Minibinder mutations against a DUF3718 domain-containing protein

The binder covers the exposed edge of a β-sheet on the target, the adjoining face of that sheet and part of a neighboring helix. The target is a DUF3718 domain-containing protein from Comamonadaceae, and the binder is a 92-residue minibinder. All structures here are models, and every statement about binding is a prediction drawn from them, with nothing measured.

Target sequence: MGKLSLLTIALLFAGAAQAGTYSIKQESDCPLVSAGELQSAIARVGKANGLDLPNDMALRAELRCTSEGKGTRARFVYTFRAAIEKQLADGEMQRWATVAQLTGYGTTGSAKPLLRDVSFTVRDLIRQEP

Starting binder sequence: SRRLLSKKVIKLNFGDFTVYFTPKLYETEDGTLSVYDKQPNFEDLPYEENEKLNLKIRIAVVEFVLDHPDLSEETRKKIEEQKAEYEKELAQ

Backbone model:
């Protein structure tokens, strides 16, 4: 049994070998921050902090906002949950379970403070020492 | 950095085993609250049981946060809504 050709190995790895990357699962229900903005902020923080998850792990992010007050002075009460999930073996299906989470609760009037809190929350979750 | 406000060791019975976890409540640099919870690995559980366990843990963590005396009315209401959503999901 010799080694596979380099071309064959390269084709197999090129399709699946995104080593050093991780998947981001997100839910966002917040008018201050688009799904794209949330994804970008999380990806930036993960890269800056050396996040490297195995293929059976993922980073999940959930953001929900509720407006308080009226007009241009509206404040938003938000919940942001960042979690590391691990895929469970379950026969035919991919299953995910939380292995660590950090949930933040705050208020804000604008996107910038919110995205800063998101970034710190993800950073601290990655480091497992908030 | 974050400042630790409180922590609680929680024992949760689930089927044939016991789960221990220790949620920690922090205050962030901006003065907001956050709660950290690290859970043991449950690779041996079927998916539906793992989902139920995760929901029960989330509810217990939320209850721990709700016991904190210095929640604003707005934050308490939001956390209670989060708990109610988890309870509804668990009942399904």
């Amino acid at each position: 049994m010799g080694k596979l050709s380099l071309l064959t190995i390269a084709l197999l790895f090129a399709g699946a070998a995104q080593a050093g990357t991780y998947s981001i699962k997100q839910e966002s229900d917040c008018p201050l921050v688009s799904a794209g903005e949330l994804q970008s902020a999380i990806a930036r923080v993960g890269k800056a902090n050396g996040l490297d998850l195995p293929n059976d792990m993922a980073l999940r992010a959930e953001l929900r906002c509720t407006s308080e007050g009226k007009g241009t002075r509206a404040r938003f009460v938000y919940t942001f949950r960042a979690a590391i999930e691990k895929q469970l073996a379950d026969g035919e299906m991919q299953r995910w379970a939380t292995v660590a989470q950090l949930t933040g609760y705050g208020t804000t009037g604008s996107a910038k403070p919110l995205l800063r809190d998101v970034s710190f929350t993800v950073r601290d979750l990655i480091r497992q020492e908030p | 950095s974050r400042r630790l406000l409180s922590k609680k060791v929680i024992k949760l019975n689930f089927g044939d085993f016991t789960v221990y976890f220790t949620p920690k409540l922090y205050e962030t640099e901006d003065g907001t609250l956050s709660v950290y919870d690290k859970q043991p690995n449950f690779e041996d559980l079927p998916y539906e049981e793992n989902e139920k366990l995760n929901l029960k843990i989330r509810i217990a963590v939320v209850e721990f946060v709700l016991d904190h005396p210095d929640l604003s009315e707005e934050t308490r209401k939001k956390i209670e809504e989060q708990k109610a959503e988890y309870e509804k999901e668990l009942a399904q």

The binder lays a strand alongside target residues Val99 to Tyr105, while two of its helices reach across the sheet. Each design makes one mutation in the working design, meaning the best binder so far. Mutated residues always belong to the binder.

Gln39→Val alters a strand residue whose backbone hydrogen-bonds to target Val99. Predicted recognition of the target is poorer than in the working design. Valine keeps that bond and rests against target Thr98, Val99 and Gln101, so the contacts do not explain the loss.

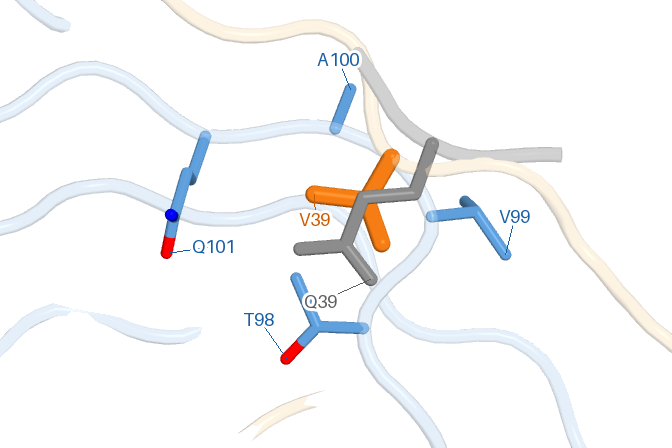
Gln39→Val near target Thr98, Val99 and Gln101, with the old side chain gray, the new one orange and target residues blue. Only one of the repeated predictions is pictured each time, with dashes for its possible hydrogen bonds; a bond that most other predictions lack is treated as absent in the text.

Arg2→Gln replaces a loop residue that forms a salt bridge with target Asp124, hydrogen-bonds to Thr121 and the Phe120 backbone, and lies against Pro130. The variant is likely to bind far less avidly than the working design. No reliable placement emerges, which suggests that a shorter, neutral side chain cannot hold this end of the interface.

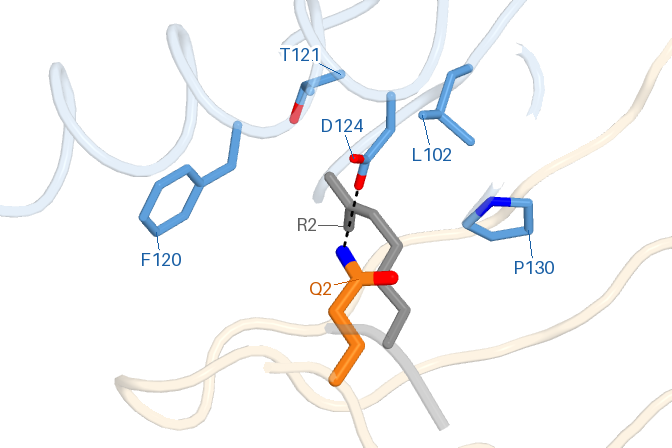
Arg2→Gln with target Phe120, Thr121, Asp124 and Pro130.

Val35→Gly changes a strand residue that pairs with the backbone of target Thr103 and leans on Tyr105. Following the mutation, predicted binding is severely impaired, and the model cannot position the binder with confidence. Glycine offers the tyrosine no side chain, and its flexibility probably loosens the strand.

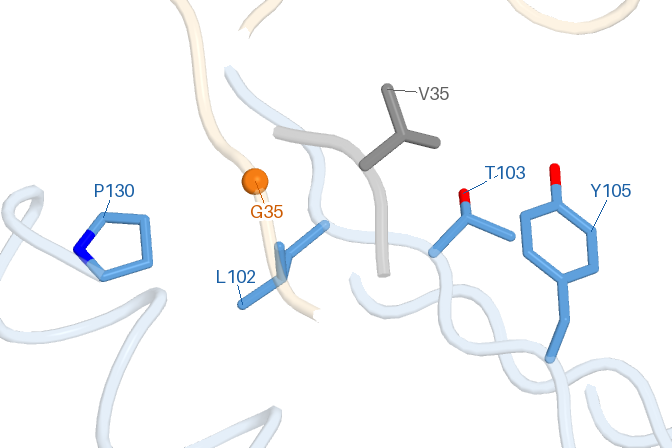
Val35→Gly, laid onto the earlier design's pose, with target Thr103 and Tyr105.

Asn54→Met sits in the first helix, where asparagine only grazes target Ala97 and Thr98. The complex is predicted to form much less readily. Methionine settles against Thr98, but the binder shifts and loses its backbone bonds to target Val99 and Gln101. A longer, nonpolar side chain here may lever the paired strands apart.

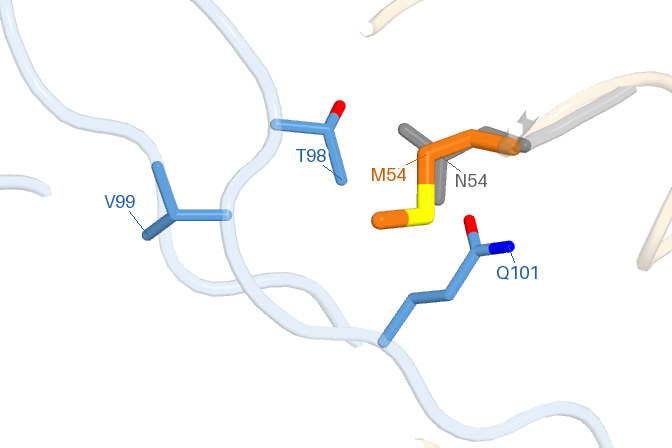
Asn54→Met near target Thr98, Val99 and Gln101, with the old binder laid onto the new pose.

Leu33→Pro acts on the strand residue that shares a backbone hydrogen bond with target Tyr105. One would expect this variant to bind far more weakly than the working design. Its position on the target is uncertain. Proline lacks an amide hydrogen and restricts the backbone, both likely obstacles to strand pairing.

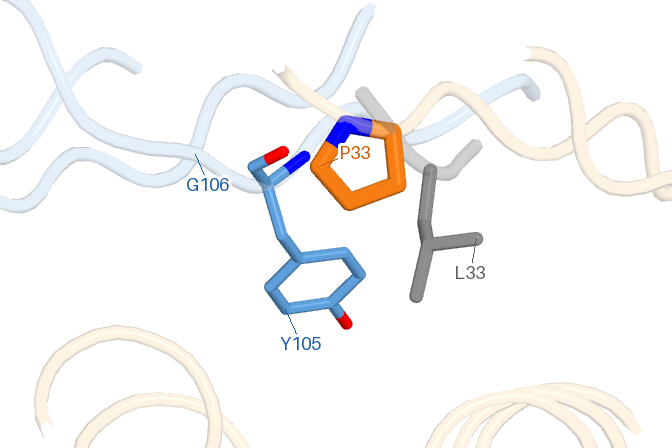
Leu33→Pro beside target Tyr105 and Gly106.

Arg2→Lys revisits the arginine that contacts target Phe120, Thr121, Asp124 and Pro130. This binder underperforms the working design in predicted binding. Lysine retains the Asp124 salt bridge and gives up the other contacts. Since it suffers less than glutamine, charge seems to supply part of what is needed, and arginine's broad guanidinium group the rest.

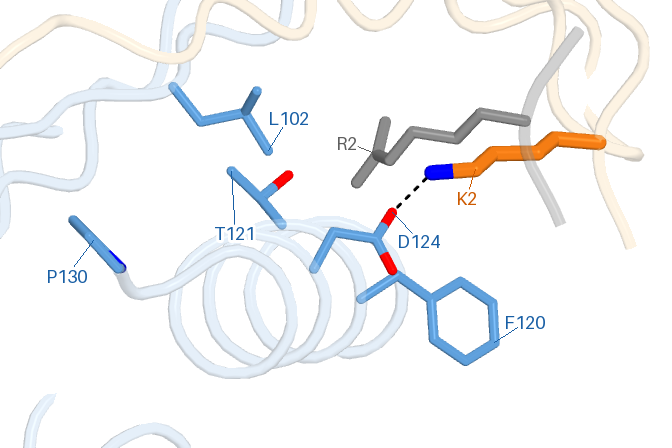
Arg2→Lys with target Phe120, Thr121, Asp124 and Pro130.

Gln82→Glu changes a residue in the second helix that hydrogen-bonds to target Tyr105. Predicted recognition improves, and this becomes the working design. Glutamate instead lies against target Thr79 and hydrogen-bonds to it, while binder Glu43 loses touch with target Leu88. A carboxylate is a strong acceptor for the threonine hydroxyl and may also suit the nearby target Arg64.

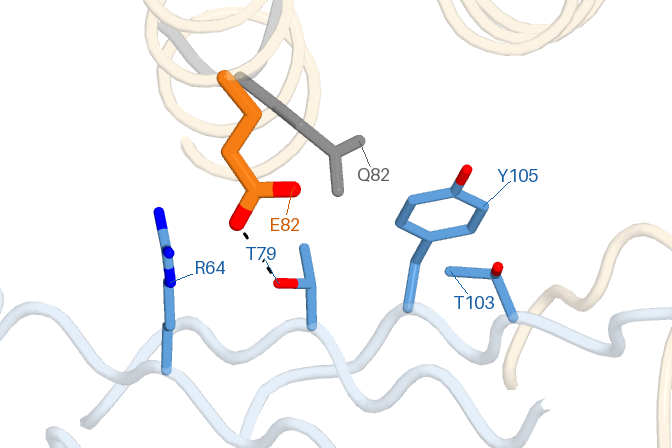
Gln82→Glu among target Arg64, Thr79, Thr103 and Tyr105.

Ile79→Phe replaces a second-helix side chain resting on target Tyr105. The variant is likely to bind much less avidly than the working design. Phenylalanine still meets the tyrosine, but the binder moves, and its Arg2, Tyr26 and Tyr36 all leave target Pro130. The ring is probably too bulky for this space.

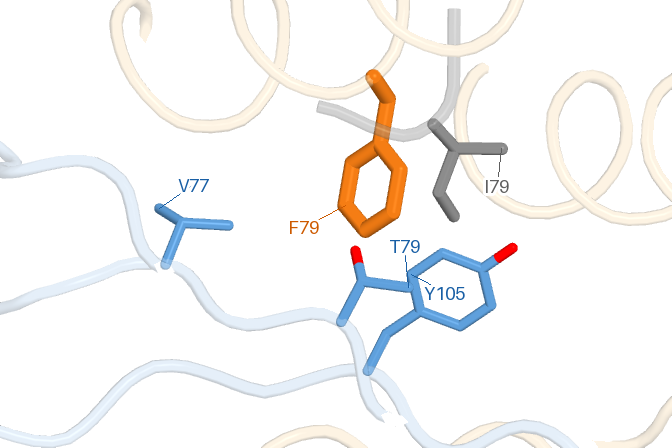
Ile79→Phe with target Val77, Thr79 and Tyr105.

Phe42→His changes a loop residue in only glancing contact with target Leu88. The modeled complex shows greatly impaired binding. Histidine lies against target Val99, but a backbone bond to target Gln101 and some packing on Pro130 disappear. The phenylalanine may help shape the binder's own loop, a job that a more polar ring could do poorly.

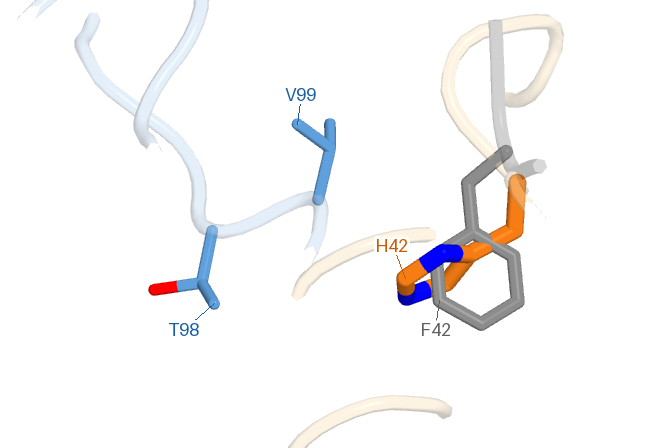
Phe42→His near target Thr98 and Val99, with the old binder laid onto the new pose.

Leu33→Phe returns to the residue paired with the backbone of target Tyr105. The complex is predicted to form far less readily. The binder shifts, leaving phenylalanine just brushing target Tyr105 and Gly106, and the backbone bonds to Tyr105 and Gln101 are lost. Together with proline, this suggests that pairing here is sensitive to side-chain size as well as backbone geometry.

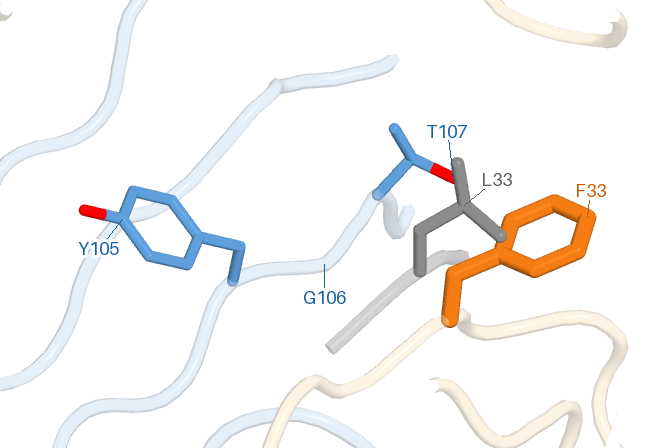
Leu33→Phe near target Tyr105, Gly106 and Thr107, with the old binder laid onto the new pose.

Gln39→Ala shortens a residue that, in the working design, touches target Thr98 and pairs with Val99. One would expect much weaker binding. Alanine keeps only faint contact with Val99, and the backbone bond goes. Valine kept that bond and cost less, perhaps because it favors strand geometry more than alanine does, though neither matches glutamine.

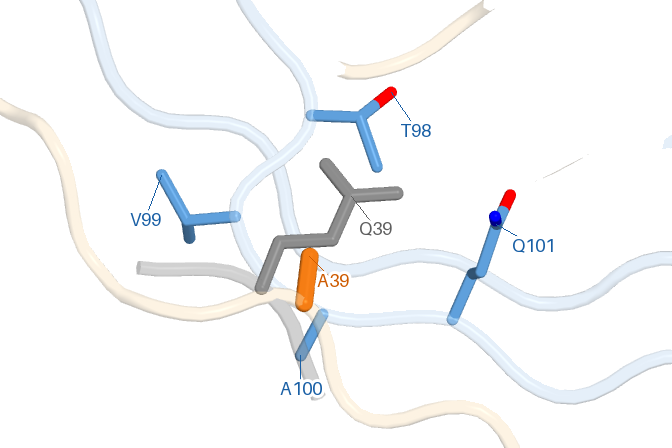
Gln39→Ala beside target Thr98, Val99 and Gln101.

Glu85→Arg reverses a charge in the second helix. The glutamate formed a salt bridge with target Arg64 at the start but has no stable partner in the working design. This binder outperforms the working design in predicted binding and takes its place. Arg85 lies against Arg64 despite their like charges. Elsewhere, binder Asn54 gains a hydrogen bond to the target Thr98 backbone, and binder Arg2 and Arg58 gain packing on target Asp124 and Arg81, while binder Glu82 loses some against target Thr79. Arginines can stack, but the benefit may equally come from these distant adjustments.

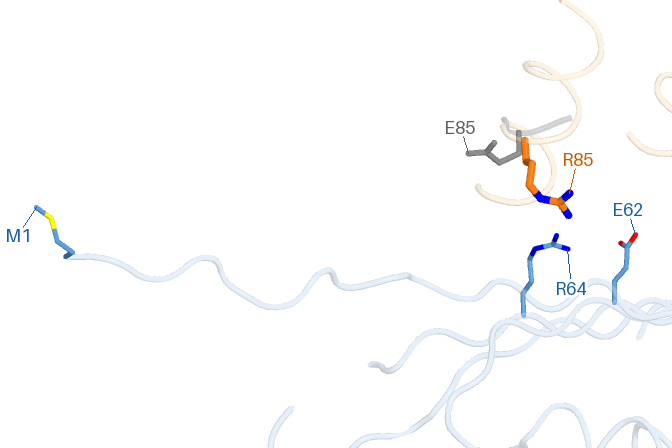
Glu85→Arg with target Met1, Glu62 and Arg64.

Glu51→Arg reverses a charge in the first helix, at a position with no lasting target contact. Predicted recognition is far poorer than in the working design. Arginine finds no partner either, yet the backbone bonds to target Val99 and Gln101 vanish. The effect appears indirect, and its cause is unclear.

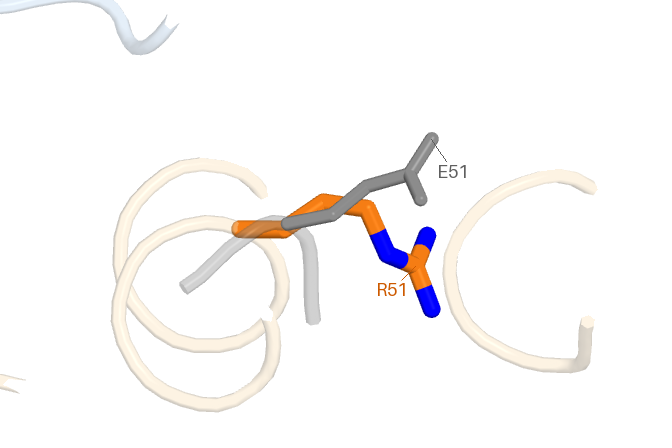
Glu51→Arg, with no target residue close enough to be drawn.

Glu82→Asn replaces the glutamate that hydrogen-bonds to target Thr79. The variant is likely to bind far less avidly than the working design. Asparagine turns to target Tyr105, hydrogen-bonding to it as the original glutamine did, and binder Val35 and Val65 lose their hold on that ring. Thr79 looks like the more useful partner for this position.

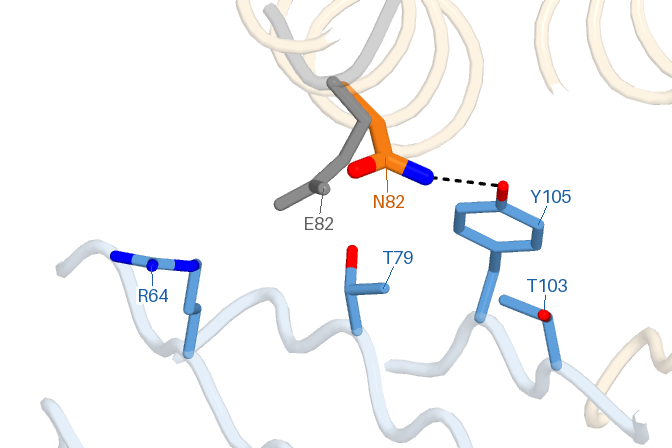
Glu82→Asn among target Arg64, Thr79, Thr103 and Tyr105.

Glu48→Gln neutralizes a first-helix residue that skims target Arg95. Following the mutation, predicted binding is strongly impaired. Glutamine makes only marginal contact with target Asp90, and a distant salt bridge between binder Glu74 and target Arg75 is lost. Weaker attraction to Arg95 may contribute, but the local contacts hardly account for so large a change.

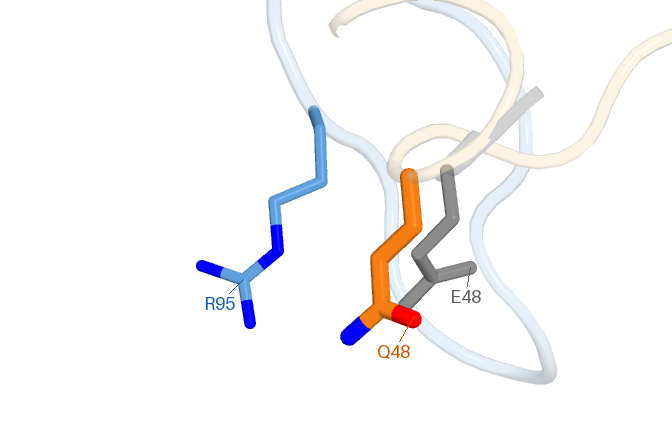
Glu48→Gln near target Arg95.

Glu82→Ser tests another side chain in place of the hydrogen-bond partner of target Thr79. The complex is predicted to form much less readily. Serine scarcely reaches the threonine. As glutamine, asparagine and serine all trail glutamate, the position seems to need negative charge, probably with enough length to deliver it.

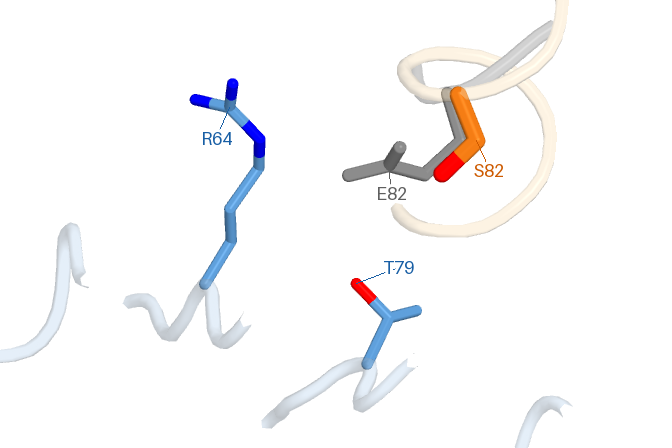
Glu82→Ser with target Arg64 and Thr79.

Glu43→Asp shortens a loop residue that lies along target Lys86 and forms a salt bridge with it. One would expect weaker binding than with the working design. Aspartate keeps the salt bridge but loses the packing, suggesting that glutamate's extra methylene makes useful contact with the lysine.

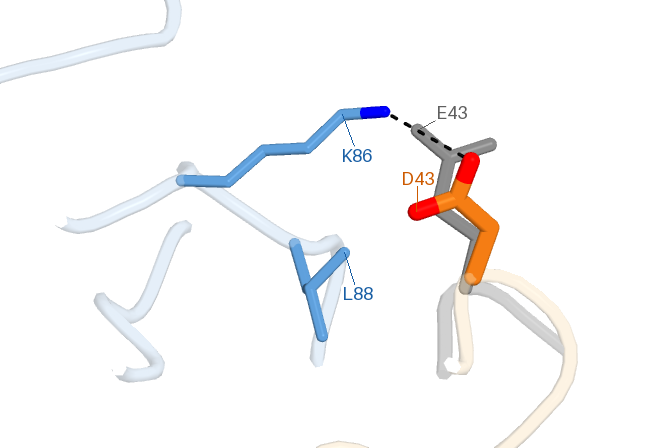
Glu43→Asp beside target Lys86 and Leu88.

Glu43→Asn both shortens and neutralizes the same partner of target Lys86. This binder falls far short of the working design in predicted binding. Asparagine touches the lysine without a salt bridge, and binder Arg2, Val35 and Gln39 each lose some packing. The milder result with aspartate implies that charge matters a great deal here.

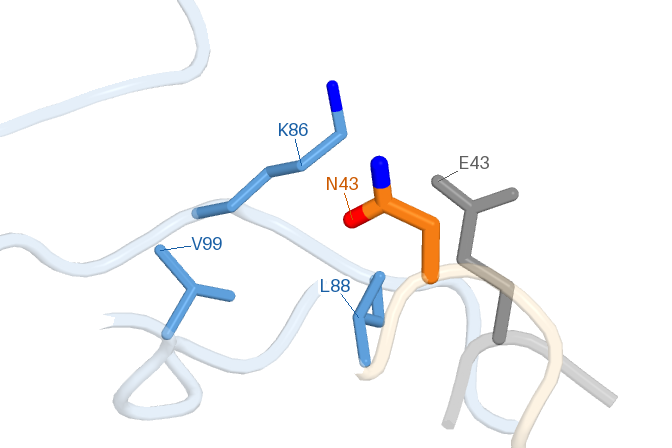
Glu43→Asn with target Lys86, Leu88 and Val99.

Asn54→Glu changes a residue that now hydrogen-bonds to the backbone of target Thr98. Predicted recognition improves, and the mutation joins the working design. Glutamate keeps that bond, adds one to the Thr98 side chain and forms a salt bridge with target Arg81, which no longer rests against binder Arg58. Methionine has similar length and fared badly, so the gain probably comes from a carboxylate that satisfies both polar neighbors.

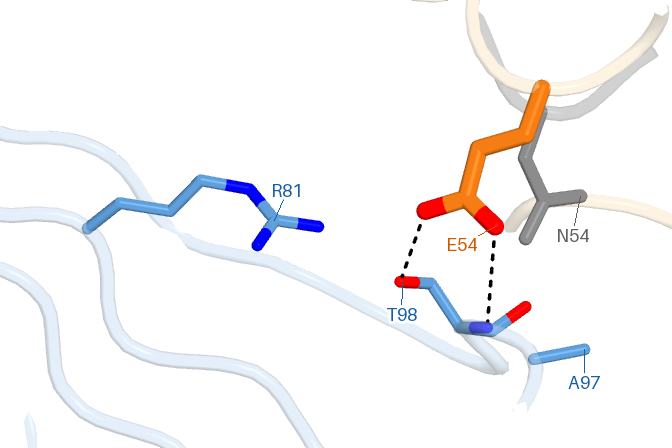
Asn54→Glu with target Arg81, Ala97 and Thr98.

The best design overall carries Asn54→Glu + Gln82→Glu + Glu85→Arg. It is predicted to bind far better than the starting binder, and its interface is modeled with confidence.

Final binder sequence: SRRLLSKKVIKLNFGDFTVYFTPKLYETEDGTLSVYDKQPNFEDLPYEENEKLELKIRIAVVEFVLDHPDLSEETRKKIEEEKARYEKELAQ

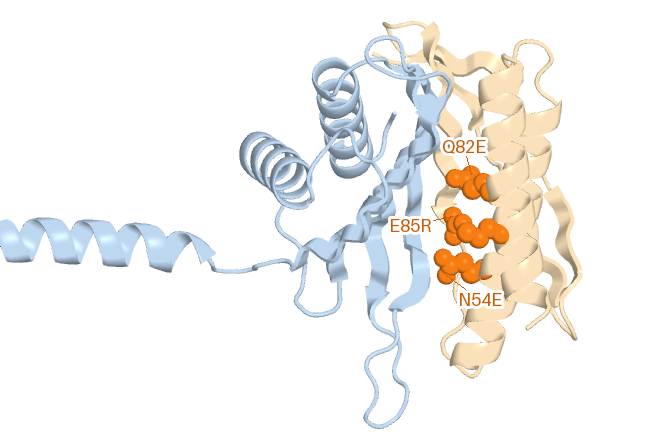
The whole final complex, with the target pale blue, the binder pale orange and the side chains that differ from the start as orange spheres.

The predictions favor, above all, a binder strand paired with the backbone of target Val99, Gln101, Thr103 and Tyr105. Binder Leu33, Val35 and Gln39 each fare better than their tested replacements. The ring of target Tyr105 suits modest aliphatic side chains, supplied by binder Val35, Val65 and Ile79. Toward the target's helix and tail, the preference is for arginine at binder position 2, reaching target Asp124 and Pro130.

Around that core, the models favor glutamate at binder position 43 for target Lys86, at 54 for target Arg81 and Thr98, and at 82 for target Thr79. Arginine is preferred to glutamate at binder position 85, so charge matching alone is an incomplete guide. The predictions argue against proline or glycine in the pairing strand, phenylalanine at binder positions 33 and 79, methionine at 54, and shortening or neutralizing the glutamates at 43 and 82. They also favor keeping binder Phe42, Glu48 and Glu51, whose tested replacements are costly even though these residues make little or no contact with the target.